The site on this target, a stress-response A/B barrel domain-containing protein from Sordariomycetes, poses a problem of mixed chemistry. Its largely helical surface sets charged glutamates beside hydrophobic leucines, polar histidine and asparagine, and alanine and glycine residues that offer little side chain to pack against.

Target sequence: MPIFHAVLFKLKSGVSEAQLAELRAAGEGMLGAIPGLQSFHMGPPVPSTAHRAQGFNMAIMTIIDTEENLLAYAGHPAHLKVHNLRLPLCDETVVYDLEI

The starting design is a helical minibinder of 89 residues: SILEAHRQEALRKAALLKELARQTAAIGSSPKLQIMEKLGNDQGSYLESVAANAGKYSDQEFSYWFEVMDRAYEYHKRNIAKARAEAAQ

Structure prediction before any mutation:
Amino acid sequence: MPIFHAVLFKLKSGVSEAQLAELRAAGEGMLGAIPGLQSFHMGPPVPSTAHRAQGFNMAIMTIIDTEENLLAYAGHPAHLKVHNLRLPLCDETVVYDLEI
Amino acid sequence: SILEAHRQEALRKAALLKELARQTAAIGSSPKLQIMEKLGNDQGSYLESVAANAGKYSDQEFSYWFEVMDRAYEYHKRNIAKARAEAAQ
Repeated sequence: MPIFHAVLFKLKSGVSEAQLAELRAAGEGMLGAIPGLQSFHMGPPVPSTAHRAQGFNMAIMTIIDTEENLLAYAGHPAHLKVHNLRLPLCDETVVYDLEI
Repeated sequence: SILEAHRQEALRKAALLKELARQTAAIGSSPKLQIMEKLGNDQGSYLESVAANAGKYSDQEFSYWFEVMDRAYEYHKRNIAKARAEAAQ
């Protein structure tokens, strides 16, 4: 069963477009490098419903083909690069994984 | 010290991951096994690098790395067991 791996976060004030572009490029770089990673999406909430996002203003969403490959995802060097770029940009993070 | 404890733990986990990479390579040379071997070696090398620079990192960073590398260790264990079972039939 594929896993929808959702990471919602609250960006700190003052995060630049260049910092977000670097983060996005690192995230896109995980495709083809991490076994079982099927998709990568990064973006803010849709404007019309953004008020319901509880202050979370950016998300990274991935699909990983199996729970087993999810075990390897977070500790993969390509993901560690993404994590290290994201962490200083964020005040809060929520992770939610579901089967699809 | 806490710094020395972090350094030693990172080196210990690096050795464990590199040992699983050696076990993976010993099973065979299929593309999947080669990808797994490289991954285990890269993860071990990552931990060696942070151990060498341990003074630059926070306790929270080490805690995160240890958690995610424990998951990686479990991944390698499961896949080695599967590959050995397949090779034995």

All structures and binding outcomes here are predictions, with no measured affinities behind them. Each trial alters the parent, meaning the best design so far, and is compared with it.

## Trial 1: positions 46 and 71

Tyr46Val/Arg71Trp is predicted to impair binding severely. In the parent, Tyr46 on helix 2 lies against target Leu80 and hydrogen-bonds to target Asn84; the short valine hardly reaches the leucine and has no hydroxyl. On helix 3, Trp71 keeps the arginine's contact with target Leu71 and adds target Ala74, but binder Met69 and Arg78 lose packing. Either substitution could be responsible, and neither is kept.

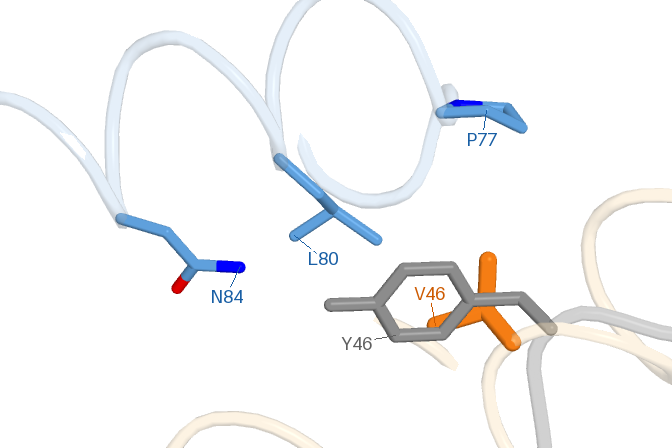
Tyr46Val near target Pro77, Leu80 and Asn84, with the old side chain gray, the new one orange and target residues blue. Dashes in these pictures mark polar contacts in a single prediction; a bond that most other predictions lack is treated as absent in the text.

## Trial 2: positions 27 and 35

With Ile27Leu/Ile35Lys, predicted binding is essentially unchanged, so the parent stays. Binder position 27 on helix 1 makes no lasting target contact with either side chain. On helix 2, Lys35 gives up only a glancing contact with target Pro35, which probably contributes little.

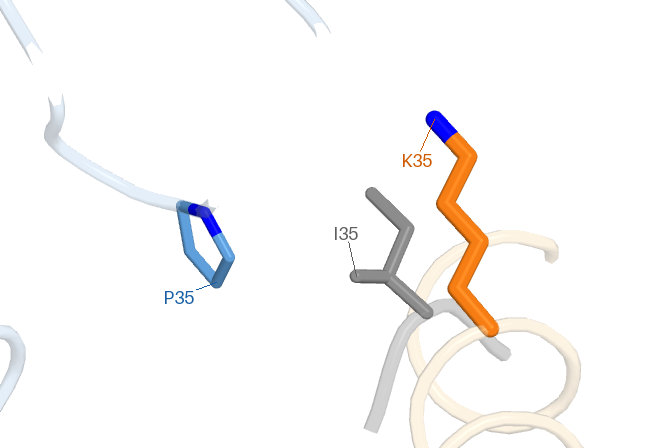
Ile35Lys beside target Pro35.

## Trial 3: positions 20 and 31

Leu20Lys/Pro31Ala is far inferior by the score and is dropped. The variant cannot be placed reliably on the target, yet neither original residue has a steady contact there, so the contacts do not explain the result. A disturbance of the binder's own fold is one possibility.

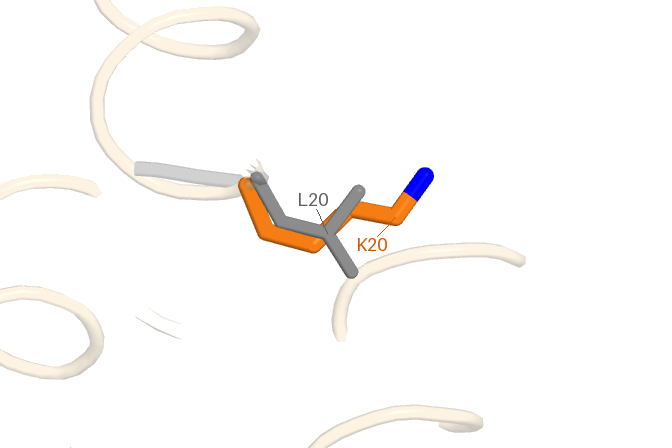
Leu20Lys laid onto the parent's pose, with no target residue close enough to draw.

## Trial 4: positions 75 and 78

Predicted binding is much weaker with Tyr75Val/Arg78Lys. On the parent's helix 3, Tyr75 covers target Glu68, Leu71 and Ala72, while Arg78 forms a salt bridge with target Glu67 and touches the same leucine. The variant has no dependable binding pose. Lysine preserves the charge, but both replacements are shorter and may fail to span this patch.

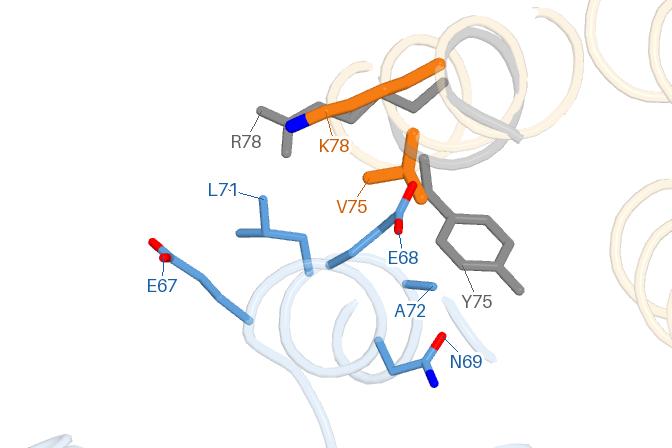
Tyr75Val/Arg78Lys with target Glu67, Glu68, Leu71 and Ala72.

## Trial 5: positions 68 and 78

The Val68Ser/Arg78Ile variant is predicted to bind far more weakly. Binder Val68 on helix 3 rests on target Ala74 and Gly75, which the smaller, polar serine only grazes. Binder Ile78 loses both the salt bridge to target Glu67 and the packing against target Leu71. A new hydrogen bond from binder Trp65 to target Asn84 apparently cannot compensate.

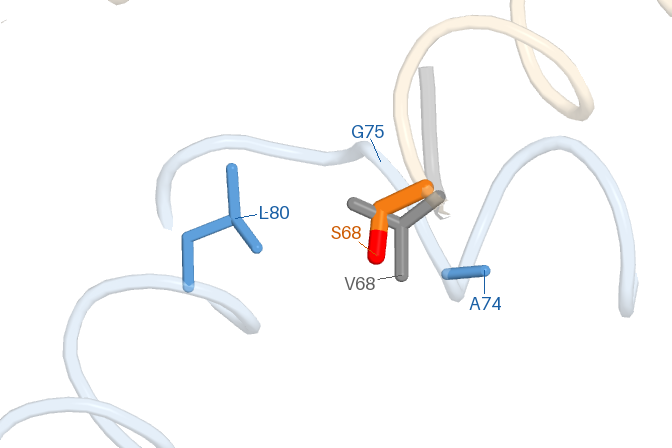
Val68Ser near target Ala74, Gly75 and Leu80.

## Trial 6: positions 71 and 87

Arg71Ile/Ala87Leu is predicted to impair binding greatly. Binder Ile71 still meets target Leu71, and binder position 87 remains off the interface. The binder's Met69 and Arg78 lose packing, as in trial 1, while its Ile35 and Trp65 gain contacts. Arg71 may help seat helix 3, but these mixed changes give no clear explanation.

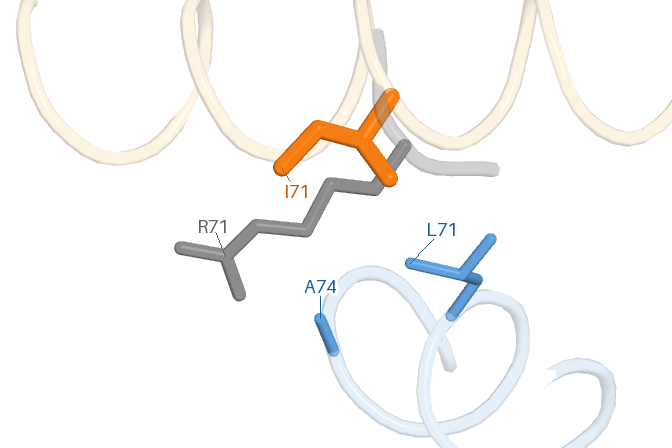
Arg71Ile beside target Leu71 and Ala74.

## Trial 7: positions 46 and 79

By the score, Tyr46Asp/Asn79Asp is far inferior, and the starting design remains the parent. No reliable pose emerges. Aspartate lacks the ring that binder Tyr46 lays against target Leu80. The parent's Asn79 hydrogen-bonds to target Glu68, so an acid there plausibly turns attraction into repulsion.

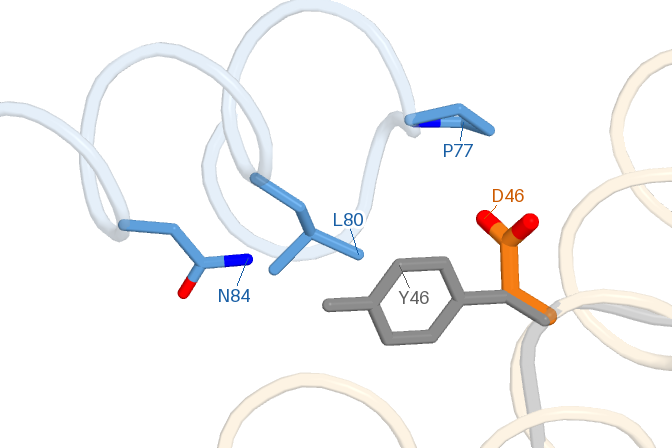
Tyr46Asp laid onto the parent's pose, near target Pro77, Leu80 and Asn84.

## Trial 8: positions 35 and 72

Ile35Arg/Ala72Ile is predicted to improve binding, and this variant becomes the parent. Where binder Ile35 only brushes target Pro35, arginine lies along target Thr66 and Glu68 and forms a salt bridge with the latter. On helix 3, Ile72 packs against target Leu71, which alanine scarcely reaches.

The pose also shifts: binder Leu39 moves from target His76 to target Glu68, Leu71 and Ala72, and binder Gln43 lets go of target Gly75. Both charge pairing and fuller hydrophobic packing could contribute, and their effects cannot be separated.

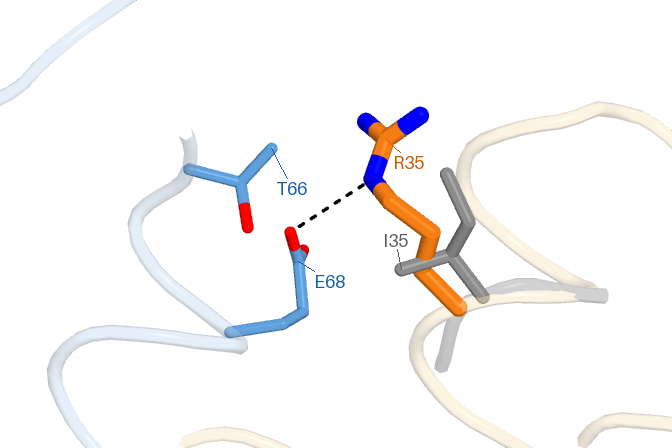
Ile35Arg with target Thr66 and Glu68, the old binder laid onto the new pose.

## Trial 9: positions 61 and 76

Predicted binding is stronger with Glu61Asp/His76Leu, and both helix 3 substitutions are carried forward. The shorter Asp61 retains the hydrogen bond to target Asn84 but stops packing against target Leu80. Binder position 76 has no steady target contact before or after. Elsewhere, binder Tyr46 gains a hydrogen bond to the backbone of target Gly75, so the benefit may be indirect.

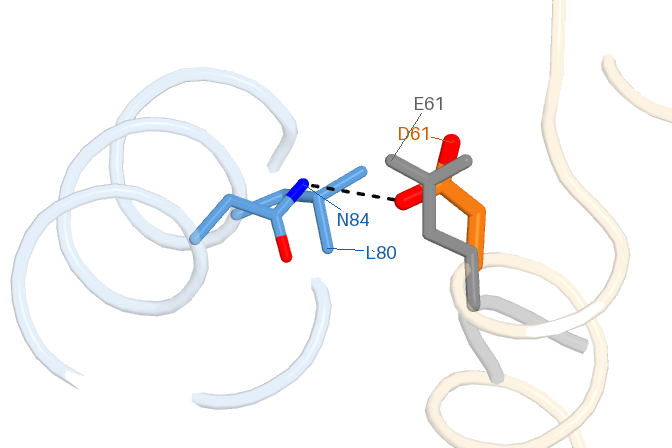
Glu61Asp near target Leu80 and Asn84.

## Trial 10: positions 46 and 64

Tyr46Trp/Tyr64His is about level with the parent by the score and is not adopted. Binder Trp46 stays against target Pro77 but loses the backbone hydrogen bond to target Gly75. On helix 3, His64 keeps the tyrosine's bond to the backbone of target Ala74 and its packing against target Leu80 and His83, though not against the alanine. Other aromatic rings seem able to do much of the same work.

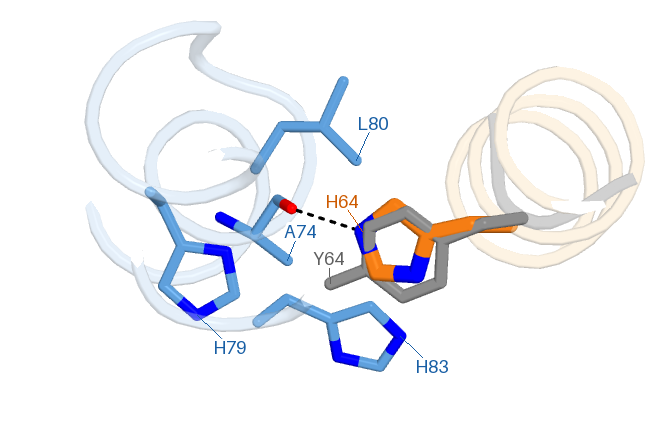
Tyr64His among target Ala74, His79, Leu80 and His83.

## Trial 11: positions 61 and 65

Asp61Leu/Trp65Glu leaves predicted binding much the same, and the parent is retained. Binder Leu61 exchanges the hydrogen bond to target Asn84 for packing against target Leu80. Binder Glu65 still touches target Gly75 and Leu80 but cannot donate tryptophan's hydrogen bond to the glycine backbone. New packing, including binder Val68 against that glycine, may offset the lost bonds.

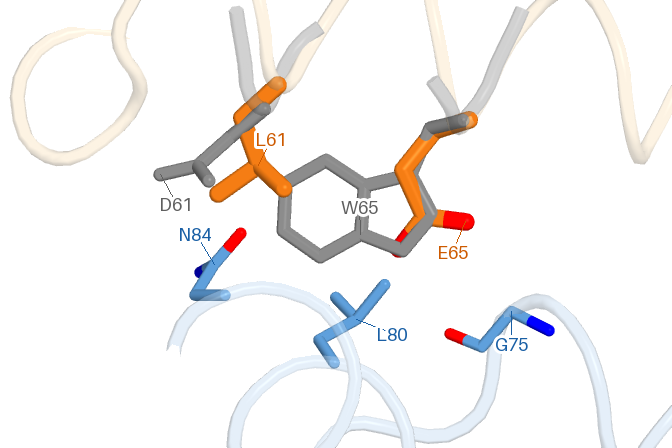
Asp61Leu/Trp65Glu with target Gly75, Leu80 and Asn84.

## Trial 12: positions 35 and 68

With Arg35Leu/Val68Pro, the design is predicted to bind much more weakly. Binder Leu35 still touches target Glu68 but loses the salt bridge and the contact with target Thr66. Binder Pro68 only skims target Ala74 and Gly75 and, lacking a backbone NH, may distort helix 3. Binder Tyr46 also loses its hydrogen bond, and binder Tyr64 some of its packing.

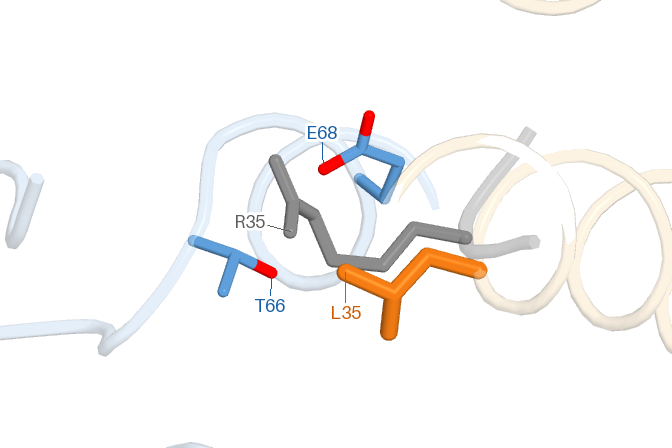
Arg35Leu beside target Thr66 and Glu68.

## Trial 13: positions 68 and 75

Val68Phe/Tyr75Lys is predicted to impair binding sharply, and the variant's placement is uncertain. The parent's Val68 sits against target Ala74, where phenylalanine may be too bulky. Its Tyr75 spreads over target Glu67, Glu68 and Leu71 and hydrogen-bonds to that Glu68. Lysine complements the charge of this patch but offers no broad ring.

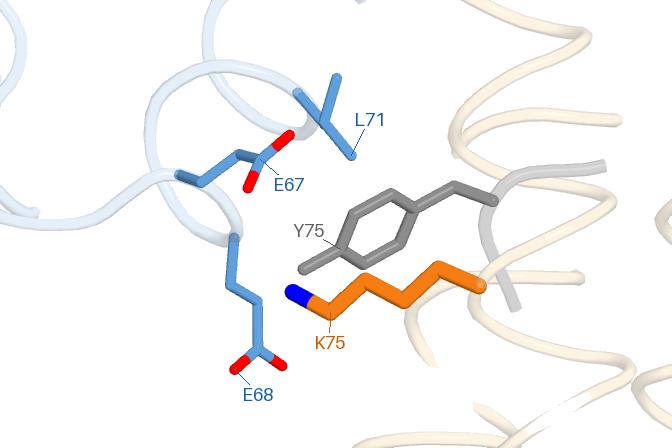
Tyr75Lys near target Glu67, Glu68 and Leu71.

## Trial 14: positions 32 and 72

The Lys32Arg/Ile72Trp variant is greatly inferior by the score and finds no convincing pose. In the parent, Lys32 on helix 2 forms a salt bridge with target Glu68, which arginine could in principle preserve. Tryptophan may overfill the space where binder Ile72 meets target Leu71, although neither substitution is tested alone.

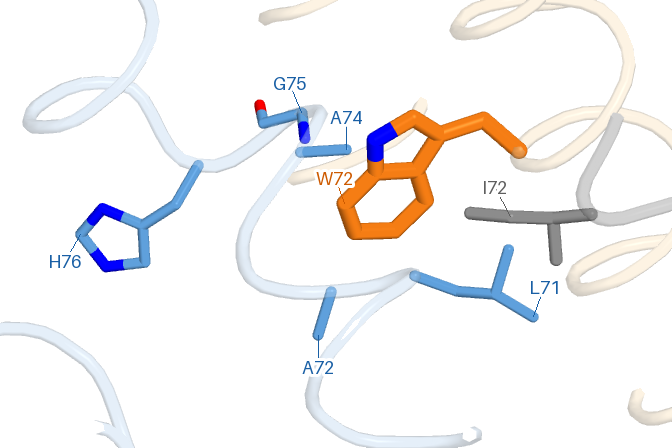
Ile72Trp with target Leu71, Ala72, Ala74, Gly75 and His76.

## Trial 15: positions 35 and 75

Predicted binding is far weaker with Arg35Lys/Tyr75Phe. Binder Lys35 remains against target Glu68 but, despite its charge, forms no salt bridge, and it leaves target Thr66. Binder Phe75 keeps the ring's packing partners but lacks the hydroxyl that bonds to target Glu68. Both conservative substitutions thus remove a polar link to the same glutamate, suggesting that packing alone is insufficient there.

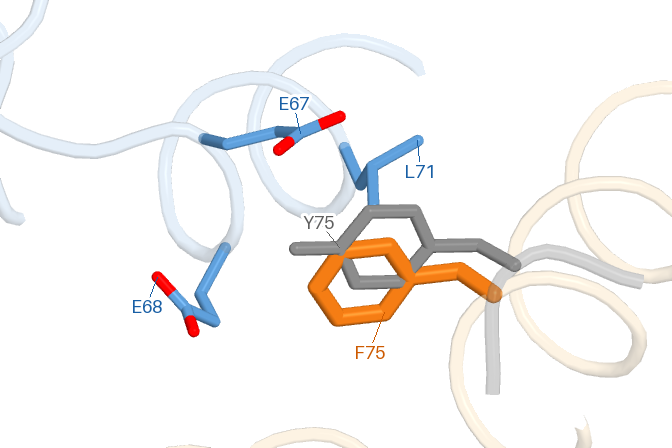
Tyr75Phe beside target Glu67, Glu68 and Leu71.

## Trial 16: positions 43 and 65

Gln43Tyr/Trp65Leu is predicted to bind about as tightly as the parent, which stays in place. On helix 2, position 43 switches from target Ala72 to target Gly75. Binder Leu65 maintains contact with target Gly75 and Leu80 without the backbone hydrogen bond, and Tyr57 in a binder loop now reaches target Leu80. The gains and losses appear to balance.

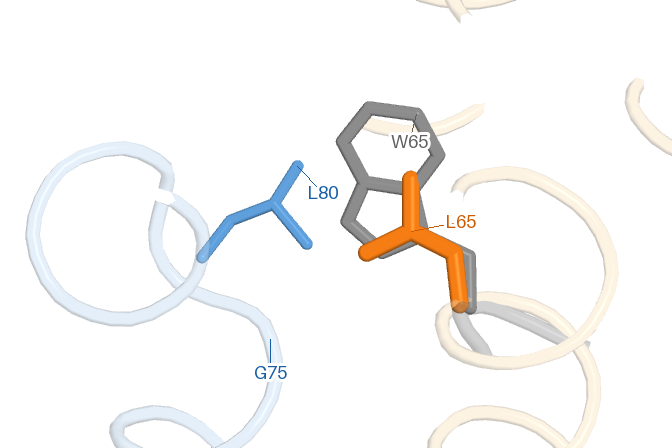
Trp65Leu near target Gly75 and Leu80.

## Trial 17: positions 5 and 65

The Ala5Arg/Trp65Leu variant is predicted to bind more tightly and is kept. Position 5 on helix 1 has no steady target contact with either residue. Binder Leu65 retains only its packing against target Gly75, while binder Tyr46 gains packing on that glycine and binder Tyr57 on target Leu80. The smaller side chain may let its neighbors settle closer, but it brings no gain alongside Gln43Tyr, so Trp65Leu cannot take sole credit.

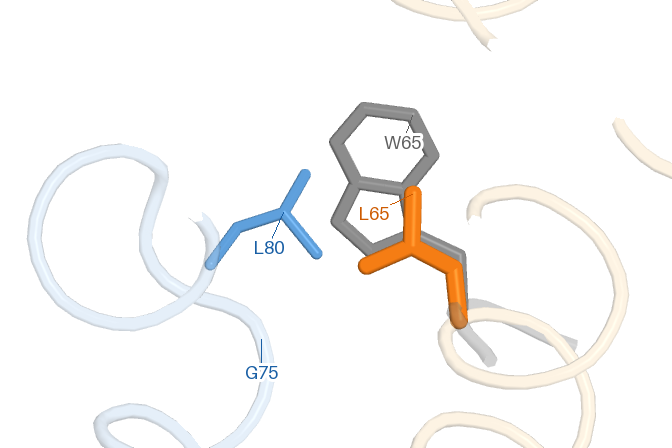
Trp65Leu with target Gly75 and Leu80.

## The resulting design

The best design overall comes from trial 17 and carries Ala5Arg/Ile35Arg/Glu61Asp/Trp65Leu/Ala72Ile/His76Leu. Its predicted binding is far stronger than that of the start, and its interface is modelled with confidence.

Final sequence: SILERHRQEALRKAALLKELARQTAAIGSSPKLQRMEKLGNDQGSYLESVAANAGKYSDQDFSYLFEVMDRIYEYLKRNIAKARAEAAQ

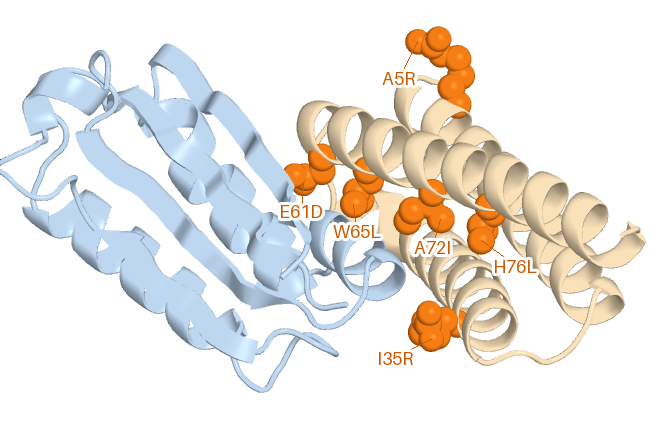
The whole final complex, with the target pale blue, the binder pale orange and side chains that differ from the start as orange spheres.

## What this target wants

Because substitutions come in pairs, preferences at single positions are inferences. The predictions favor surrounding target Glu68 with polar partners: salt bridges from binder Lys32 and Arg35, and a hydrogen bond from binder Tyr75, whose ring also covers target Glu67 and Leu71. Nearby they favor medium-sized aliphatic side chains, with binder Leu39 on target Ala72, binder Val68 on target Ala74 and binder Ile72 on target Leu71.

Aromatic residues at binder positions 46 and 64 suit the target stretch from Ala74 to His83, where tyrosines combine packing with hydrogen bonds to the backbone. Binder positions 43, 61 and 65 appear more permissive. The predictions argue against stripping the polar links to target Glu68 or placing an acid beside it. On the binder, they also disfavor small residues at 46 or 75, serine or proline at 68, and bulky rings at 68 or 72.